Substitutions in an antibody Fv modelled against a Flavobacterium DUF5619 protein

The target is a DUF5619 domain-containing protein from Flavobacterium.

Target sequence: MKYTEEQILAKAKKVMKDVKGKFYSEDCVEGALYQKADKIISGKNKNKIMPTWNVSIKAIFNNIDILTISDETGEPLFYMNFNTLFFDIEKDERGYFRVGLPRD

Starting Fv, with the heavy (H:) and light (L:) chains each numbered sequentially: VH: QVQLQESGPGLVKPSQTLSLSCTVSGGSSSISKSYWSWIRQYPGKGLEWIGYISYSGDTYYNPSLKSRITISQHTSENQFSLKLNSVTVADTAVYYCARIDDNVSPKTGDLIWGQGTMVTVSS VL: QSVLTQPPSASGSPGQSVTISCTGTSSDVGGGFPVSWYQHHPGKAPKLIISENNKRPSGVPDRFSGSKSGNTASLTVSGLQAEDEAEYYCSSIIDDRSLVFGGGTKLTVL

Co-folded model of the target and the binder:
């Protein structure tokens, strides 16, 4: 493991603040699960096997979304909503965003 | 078959706390078994979801209102309540209580609505 | 404005069909979240008429139907009757965190 759980949870809160905006909640980040050999299912790294953290994000009606963070870079890869739709995460001068979703 | 009835004052002064109750009856209507929500309708038909309380007492609030809302359950009376602090005229609306699906983690958010009660915030 | 966009009004003559649209984004309707439709007659509780995009609850006439494609859901009322004159709202979930509604469509039966 290149990153600690504490470092990953801190990154996750920053990412969630950026991507959720007014829908952000300080208690939305529930925990992180390390995966030594995760097969990536979305984005430019699709089908690669790499170490990741799967961060559980609280959603409405006790549902859970998953934010996947690379243990190689400490950077977010993609976000899966509880309806199993995937959104790649990128970063620009304004912060992190989910590709294809409205910002603000 | 489940029935929901809102009750509370029709008029509240600015800066006061709005308090509403919802009485649940009929069918398998125990409040210990669902998600119980408040919604309001502004003059001119805008709808805004306020939040819910689960059967286990967990609350989930609309972020725009979170600092002013308390939703509570009163299991022995088969009621749940809304308190909205520091009201202004912008809080004038028809307030509805509702049941959200009987499942533990409902994905639809489908509502069975009460009749609604008009609340006016005015000096 | 409302998060989900509906036309403010629609009309048809008895026996005709009318379709009401509900347009959102990939954060809600297009995010895989099911769309519900409610009928609201003044002075009554709103009533669920379509669940999960296209399913009718028990007791809802089969002249009400729903569909969804991409970011847009549709409610079709066929064989219009005078009692169908009401306000119709769509609803979904936005950003996995909140219920959201359309602005409502007043259906007039001519």

Every structure and binding outcome here is a computed prediction, and none has been measured.

The first variant, L:p.Arg97Ser in CDR-L3, comes out ahead of the starting design in the prediction. The arginine hydrogen-bonds to the backbone of target residues Phe23 and Lys58 (target residues carry no prefix). Serine gives up those bonds, stays against Phe23 and forms a hydrogen bond with Lys20. A small neutral hydroxyl probably suits the neighbourhood of this lysine better than another positive charge. The variant becomes the incumbent.

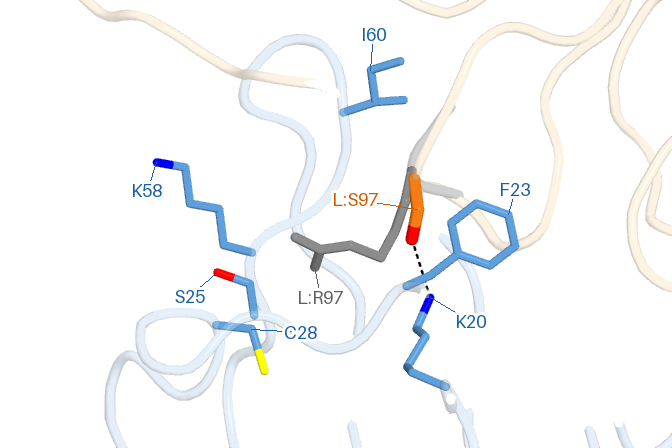
L:p.Arg97Ser near Lys20, Phe23 and Lys58, with the old side chain in gray, the new one in orange and target residues in blue. These views use one predicted model apiece and draw its polar contacts as dashes; the text follows the consensus of the predictions, so the two can differ.

L:p.Leu99Ala, in the same loop, scores far below the incumbent. The leucine rests against Phe61, whereas the alanine variant cannot be placed reliably on the target. Its contacts are therefore unknown, though the loss of hydrophobic bulk is a plausible cause.

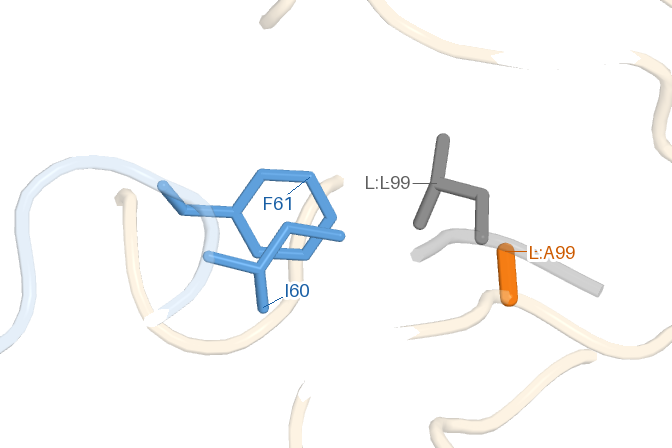
L:p.Leu99Ala with Ile60 and Phe61.

The adjacent substitution L:p.Ser98Arg is predicted to diminish binding. Both side chains touch Phe23, but with arginine H:Trp49 loses Ile60, and H:Tyr60 loses Ala59 and Ile60. The longer, charged side chain may disturb how the heavy chain meets this target strand.

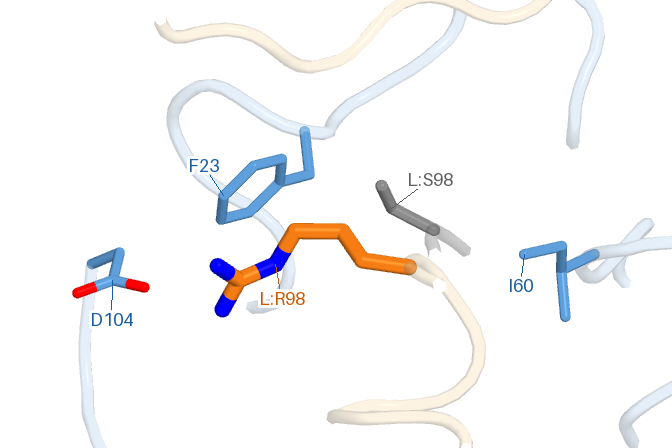
L:p.Ser98Arg with Phe23, Ile60 and Asp104.

With L:p.Ile94Asn, also in CDR-L3, the design falls far behind in the prediction. Isoleucine lies against the Phe23 ring, while the polar asparagine finds no lasting partner. L:Asp96 picks up Phe23 and L:Ser97 picks up Ile60, but H:Tyr60 leaves Ala59 and Ile60, and L:Phe33 leaves Asn83. The rearrangement suggests that a hydrophobic contact here helps position the loop.

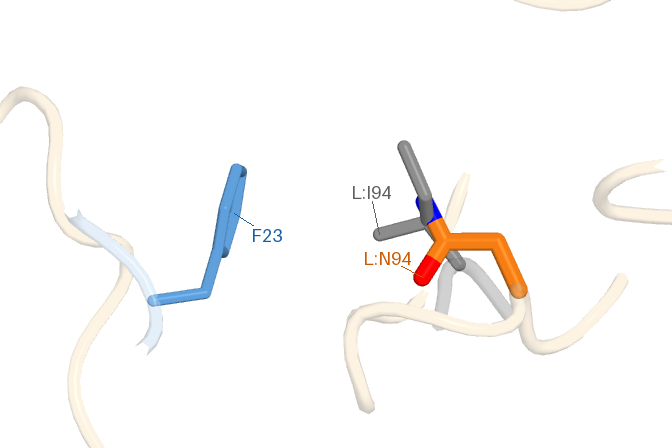
L:p.Ile94Asn beside Phe23.

In CDR-H3, H:p.Lys107Ile scores about level with the incumbent. Lysine contacts Phe82, whereas isoleucine turns to Phe61 and the neighbouring H:Pro106 takes up Phe82. Both aromatic rings thus keep a partner, and the charge seems dispensable. The incumbent is retained.

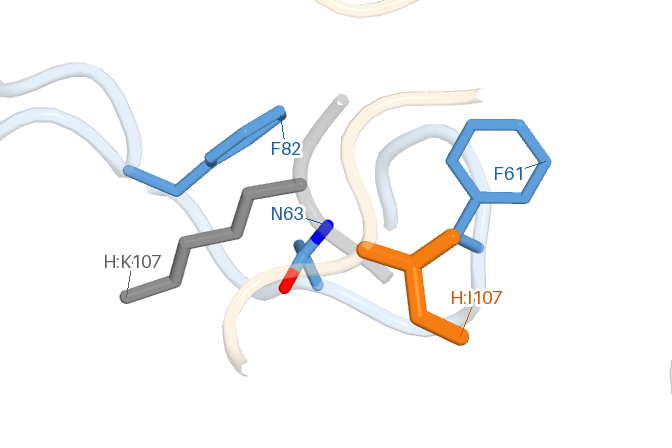
H:p.Lys107Ile with Phe61, Asn63 and Phe82.

The next variant combines H:p.Ile100Phe and H:p.Lys107Phe in CDR-H3 with L:p.Ser27Leu in CDR-L1, and it is predicted to boost binding greatly. H:Phe100 keeps the isoleucine's contact with Phe61, and H:Phe107 shifts this position from Phe82 to the same ring. L:Leu27 settles against Leu101 and Pro102, which the serine only grazes. Added nonpolar contact may outweigh the hydrogen bonds lost from L:Ser26 to Gly100, L:Gly31 to Asn81 and L:Gly32 to Asn83. The gain cannot be assigned to any one substitution, and all three enter the incumbent.

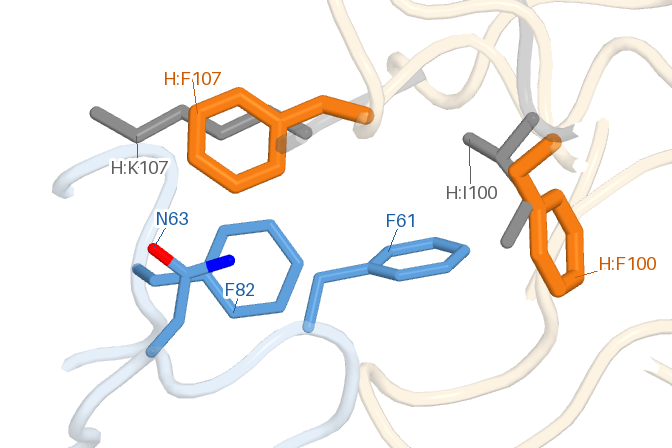
H:p.Ile100Phe and H:p.Lys107Phe with Phe61, Asn63 and Phe82.

L:p.Asp96Val in CDR-L3 comes out far behind in the prediction. The aspartate sits near the like charge of Asp65, but it also touches Asn81 and Phe82 and hydrogen-bonds to the Phe82 backbone. Valine preserves the main-chain bond with Ile60, keeps Asn81 and Phe82 and adds Ala59, yet its side chain cannot form hydrogen bonds. The lost bond to Phe82 appears to matter more than any relief from repulsion.

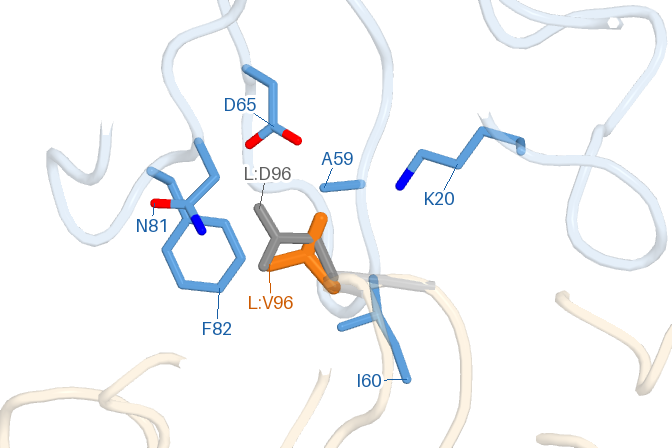
L:p.Asp96Val with Ile60, Asp65, Asn81 and Phe82.

A large drop in predicted binding follows L:p.Leu99Arg. In this incumbent the leucine only brushes Ile60, yet arginine, like alanine, leaves the model without a dependable placement. So slight a contact does not explain the result, and the leucine may instead support the binder's own structure.

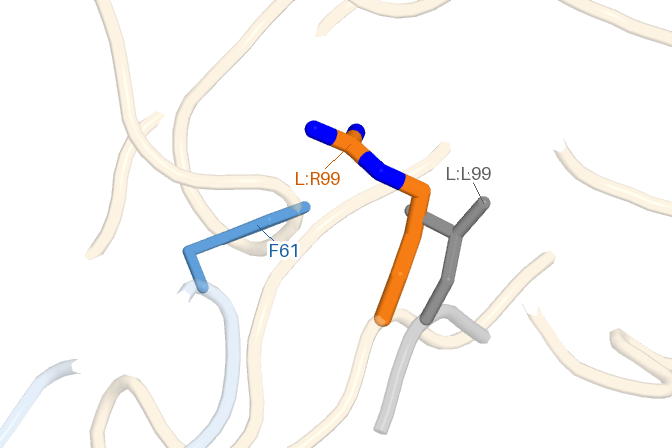
L:p.Leu99Arg near Phe61, with the variant overlaid on the earlier design's pose.

The reversion L:p.Ser97Arg scores well below the incumbent. Arginine still touches Phe23 but lacks the serine's hydrogen bond to Lys20, and the neighbouring L:Asp96 loses its bond to the Phe82 backbone. The preference for serine thus holds in the newer background.

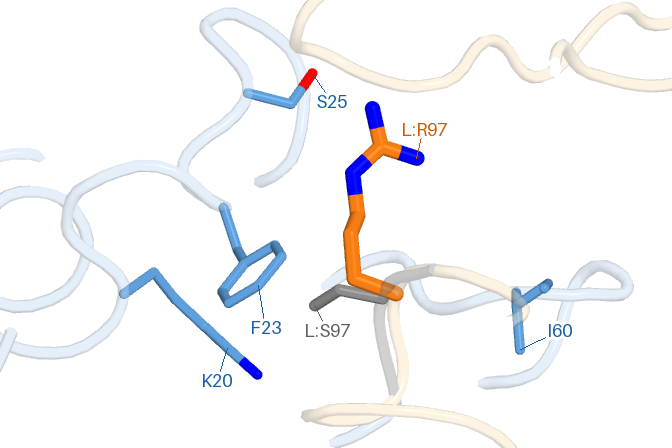
L:p.Ser97Arg with Lys20, Phe23, Ser25 and Ile60.

At the same position, L:p.Ser97Ile is predicted to diminish binding sharply. Isoleucine maintains the Phe23 contact and L:Ile93 gains one with Ile60, but the Lys20 hydrogen bond is again missing. Since isoleucine is neutral, charge alone cannot account for the pattern. The serine's hydroxyl, its small size or both are the likelier explanation.

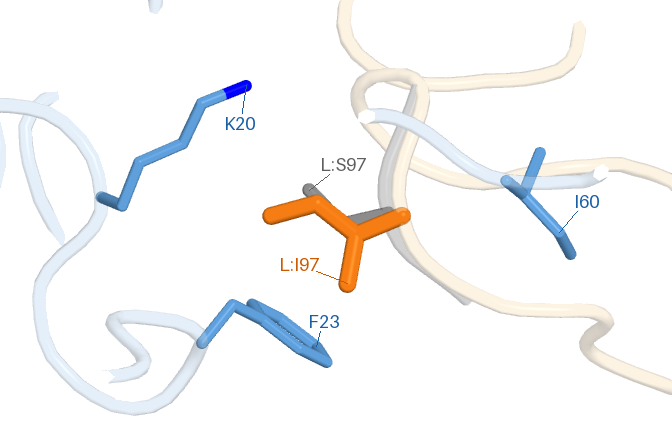
L:p.Ser97Ile with Lys20, Phe23 and Ile60.

In CDR-L1, L:p.Leu27Met comes out behind in the prediction. Methionine reaches Leu101 and Pro102 just as leucine does, so the contacts offer no explanation. The branched, less flexible leucine may simply fit this target loop better.

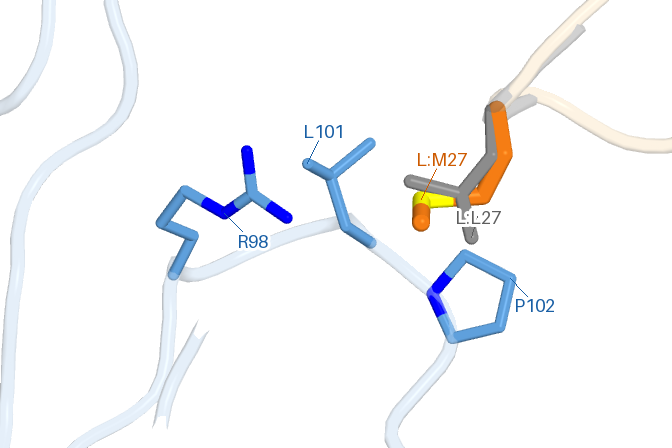
L:p.Leu27Met with Arg98, Leu101 and Pro102.

L:p.Gly31Ala, further along that loop, scores far below the incumbent. Glycine makes only glancing contact with Asn83 and Leu85, and alanine has no consistent contact at all. This small difference hardly explains the drop, which may reflect a backbone shape that glycine adopts more easily.

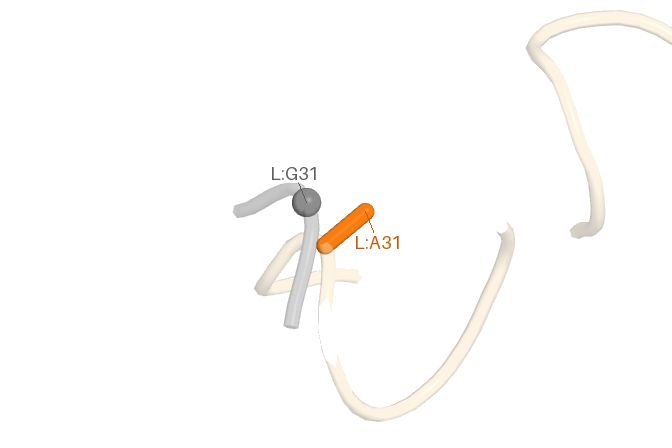
L:p.Gly31Ala, with no target residue near enough to be drawn.

For L:p.Leu27Tyr, the prediction is strongly diminished binding. Tyrosine keeps Leu101 and Pro102 and even adds a hydrogen bond to the Pro102 backbone, but L:Asp96 loses its bond to Phe82. The larger ring may shift the light chain, gaining a local bond at the expense of a more useful one.

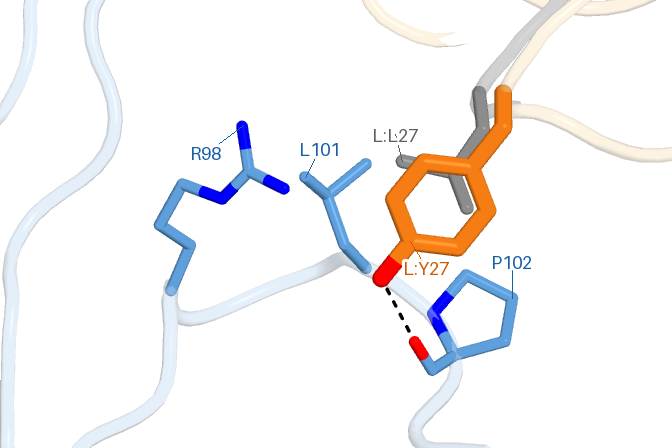
L:p.Leu27Tyr with Arg98, Leu101 and Pro102.

L:p.Phe33Tyr, also in CDR-L1, scores above the incumbent. Either ring lies against Phe82, and the added hydroxyl shows no new bond to the target. Elsewhere, H:Lys66 loses its hydrogen bond to Ser25 and its salt bridge with Asp27. These changes do not explain the gain, but the variant becomes the incumbent.

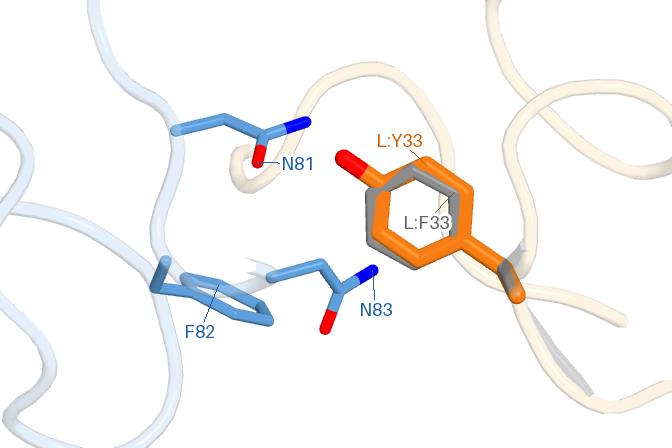
L:p.Phe33Tyr with Asn81, Phe82 and Asn83.

Back in CDR-L3, L:p.Asp96Leu puts the design far behind in the prediction. Like valine, leucine keeps the main-chain bond with Ile60 and touches Asn81 and Phe82, but gives up the hydrogen bond to the Phe82 backbone. L:Tyr33 also loses Phe82, while H:Tyr35 gains a bond to the Phe61 backbone. Together, the valine and leucine variants suggest that this site needs a polar side chain.

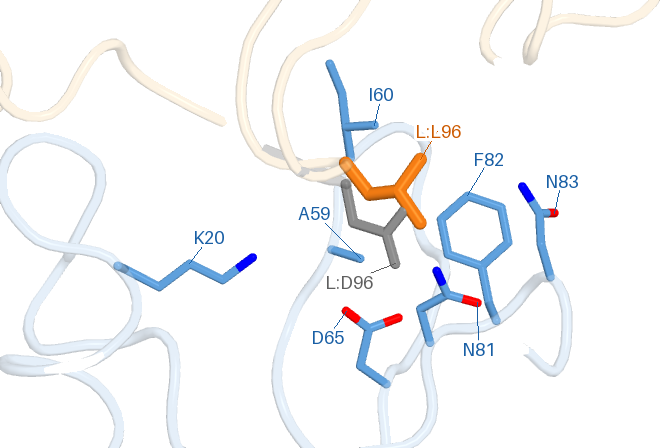
L:p.Asp96Leu with Ile60, Asp65, Asn81 and Phe82.

H:p.Tyr60Phe in CDR-H2 leaves predicted binding essentially unchanged. Both rings lie along Lys58, Ala59 and Ile60, so the hydroxyl appears to contribute little. H:Lys66 regains Ser25 and Asp27 without evident benefit, and the tyrosine stays.

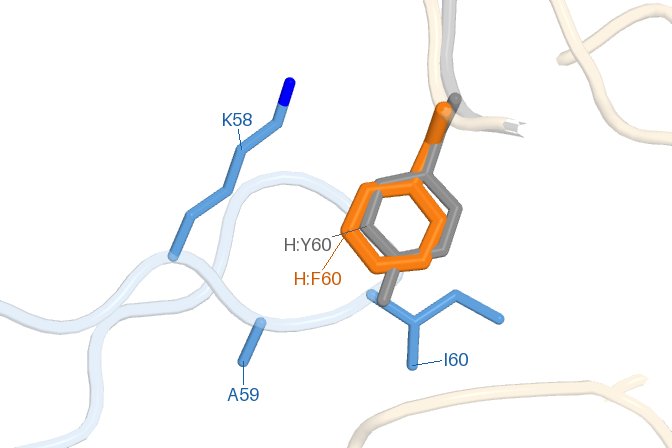
H:p.Tyr60Phe with Lys58, Ala59 and Ile60.

H:p.Phe107Asn in CDR-H3 comes out roughly even with the incumbent in the prediction. The phenylalanine, which in this background lies against Asn63, gives way to an amide that hydrogen-bonds to the same residue. H:Lys66 again recovers Ser25 and Asp27. A polar contact seems to serve as well as a ring here, and the incumbent is unchanged.

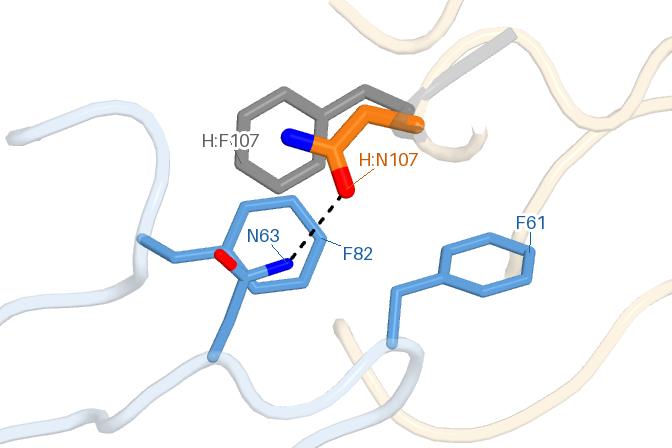
H:p.Phe107Asn with Phe61, Asn63 and Phe82.

L:p.Leu27Thr in CDR-L1 is predicted to diminish binding substantially. The shorter, more polar threonine touches Leu101 but no longer reaches Pro102. Taken with methionine and tyrosine, this points to a site that is selective for both size and shape.

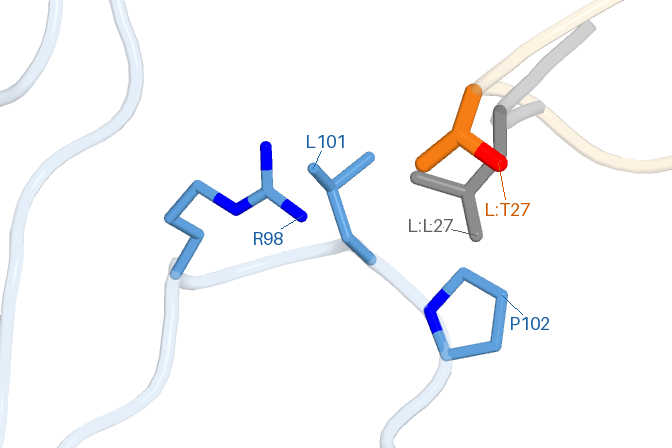
L:p.Leu27Thr with Arg98, Leu101 and Pro102.

The best design overall carries H:p.Ile100Phe, H:p.Lys107Phe, L:p.Ser27Leu, L:p.Phe33Tyr and L:p.Arg97Ser. It scores far above the starting design, and its interface is predicted with confidence.

Final sequence: VH: QVQLQESGPGLVKPSQTLSLSCTVSGGSSSISKSYWSWIRQYPGKGLEWIGYISYSGDTYYNPSLKSRITISQHTSENQFSLKLNSVTVADTAVYYCARFDDNVSPFTGDLIWGQGTMVTVSS VL: QSVLTQPPSASGSPGQSVTISCTGTSLDVGGGYPVSWYQHHPGKAPKLIISENNKRPSGVPDRFSGSKSGNTASLTVSGLQAEDEAEYYCSSIIDDSSLVFGGGTKLTVL

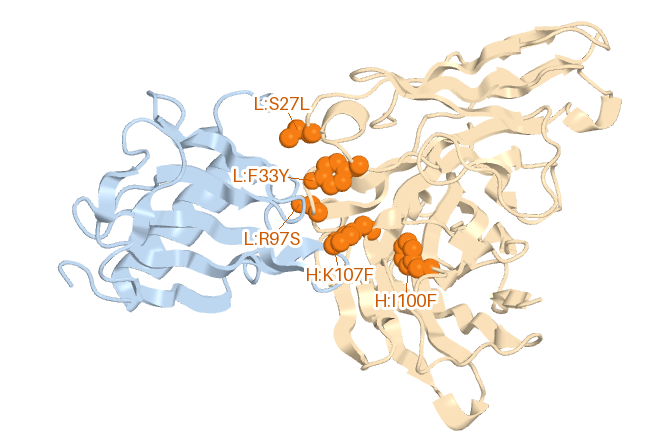
The final complex, with the target in pale blue, the binder in pale orange and side chains that differ from the start as orange spheres.

For this target, the predictions favor nonpolar and aromatic cover for its hydrophobic side chains. H:Tyr35, H:Tyr52 and H:Phe100 surround Phe61, H:Trp49 and H:Tyr60 meet Ile60, and L:Ile94 and H:Pro63 meet Phe23. Tyrosine is preferred to phenylalanine at L:33 beside Phe82, and leucine is the best residue tried at L:27 against Leu101 and Pro102.

The polar contacts centre on CDR-L3. L:Asp95, which is never varied, forms salt bridges with Lys20 and Arg98. The predictions favor aspartate at L:96 for the Phe82 backbone despite the nearby Asp65, and serine at L:97 for Lys20. They also favor keeping L:Gly31 and L:Leu99, although neither makes much contact. H:107 tolerates varied chemistry, and H:60 accepts either tyrosine or phenylalanine. The changes they disfavor are arginine at L:97 to L:99, aliphatic side chains at L:96 or L:97, asparagine at L:94, and alanine at L:31 or L:99.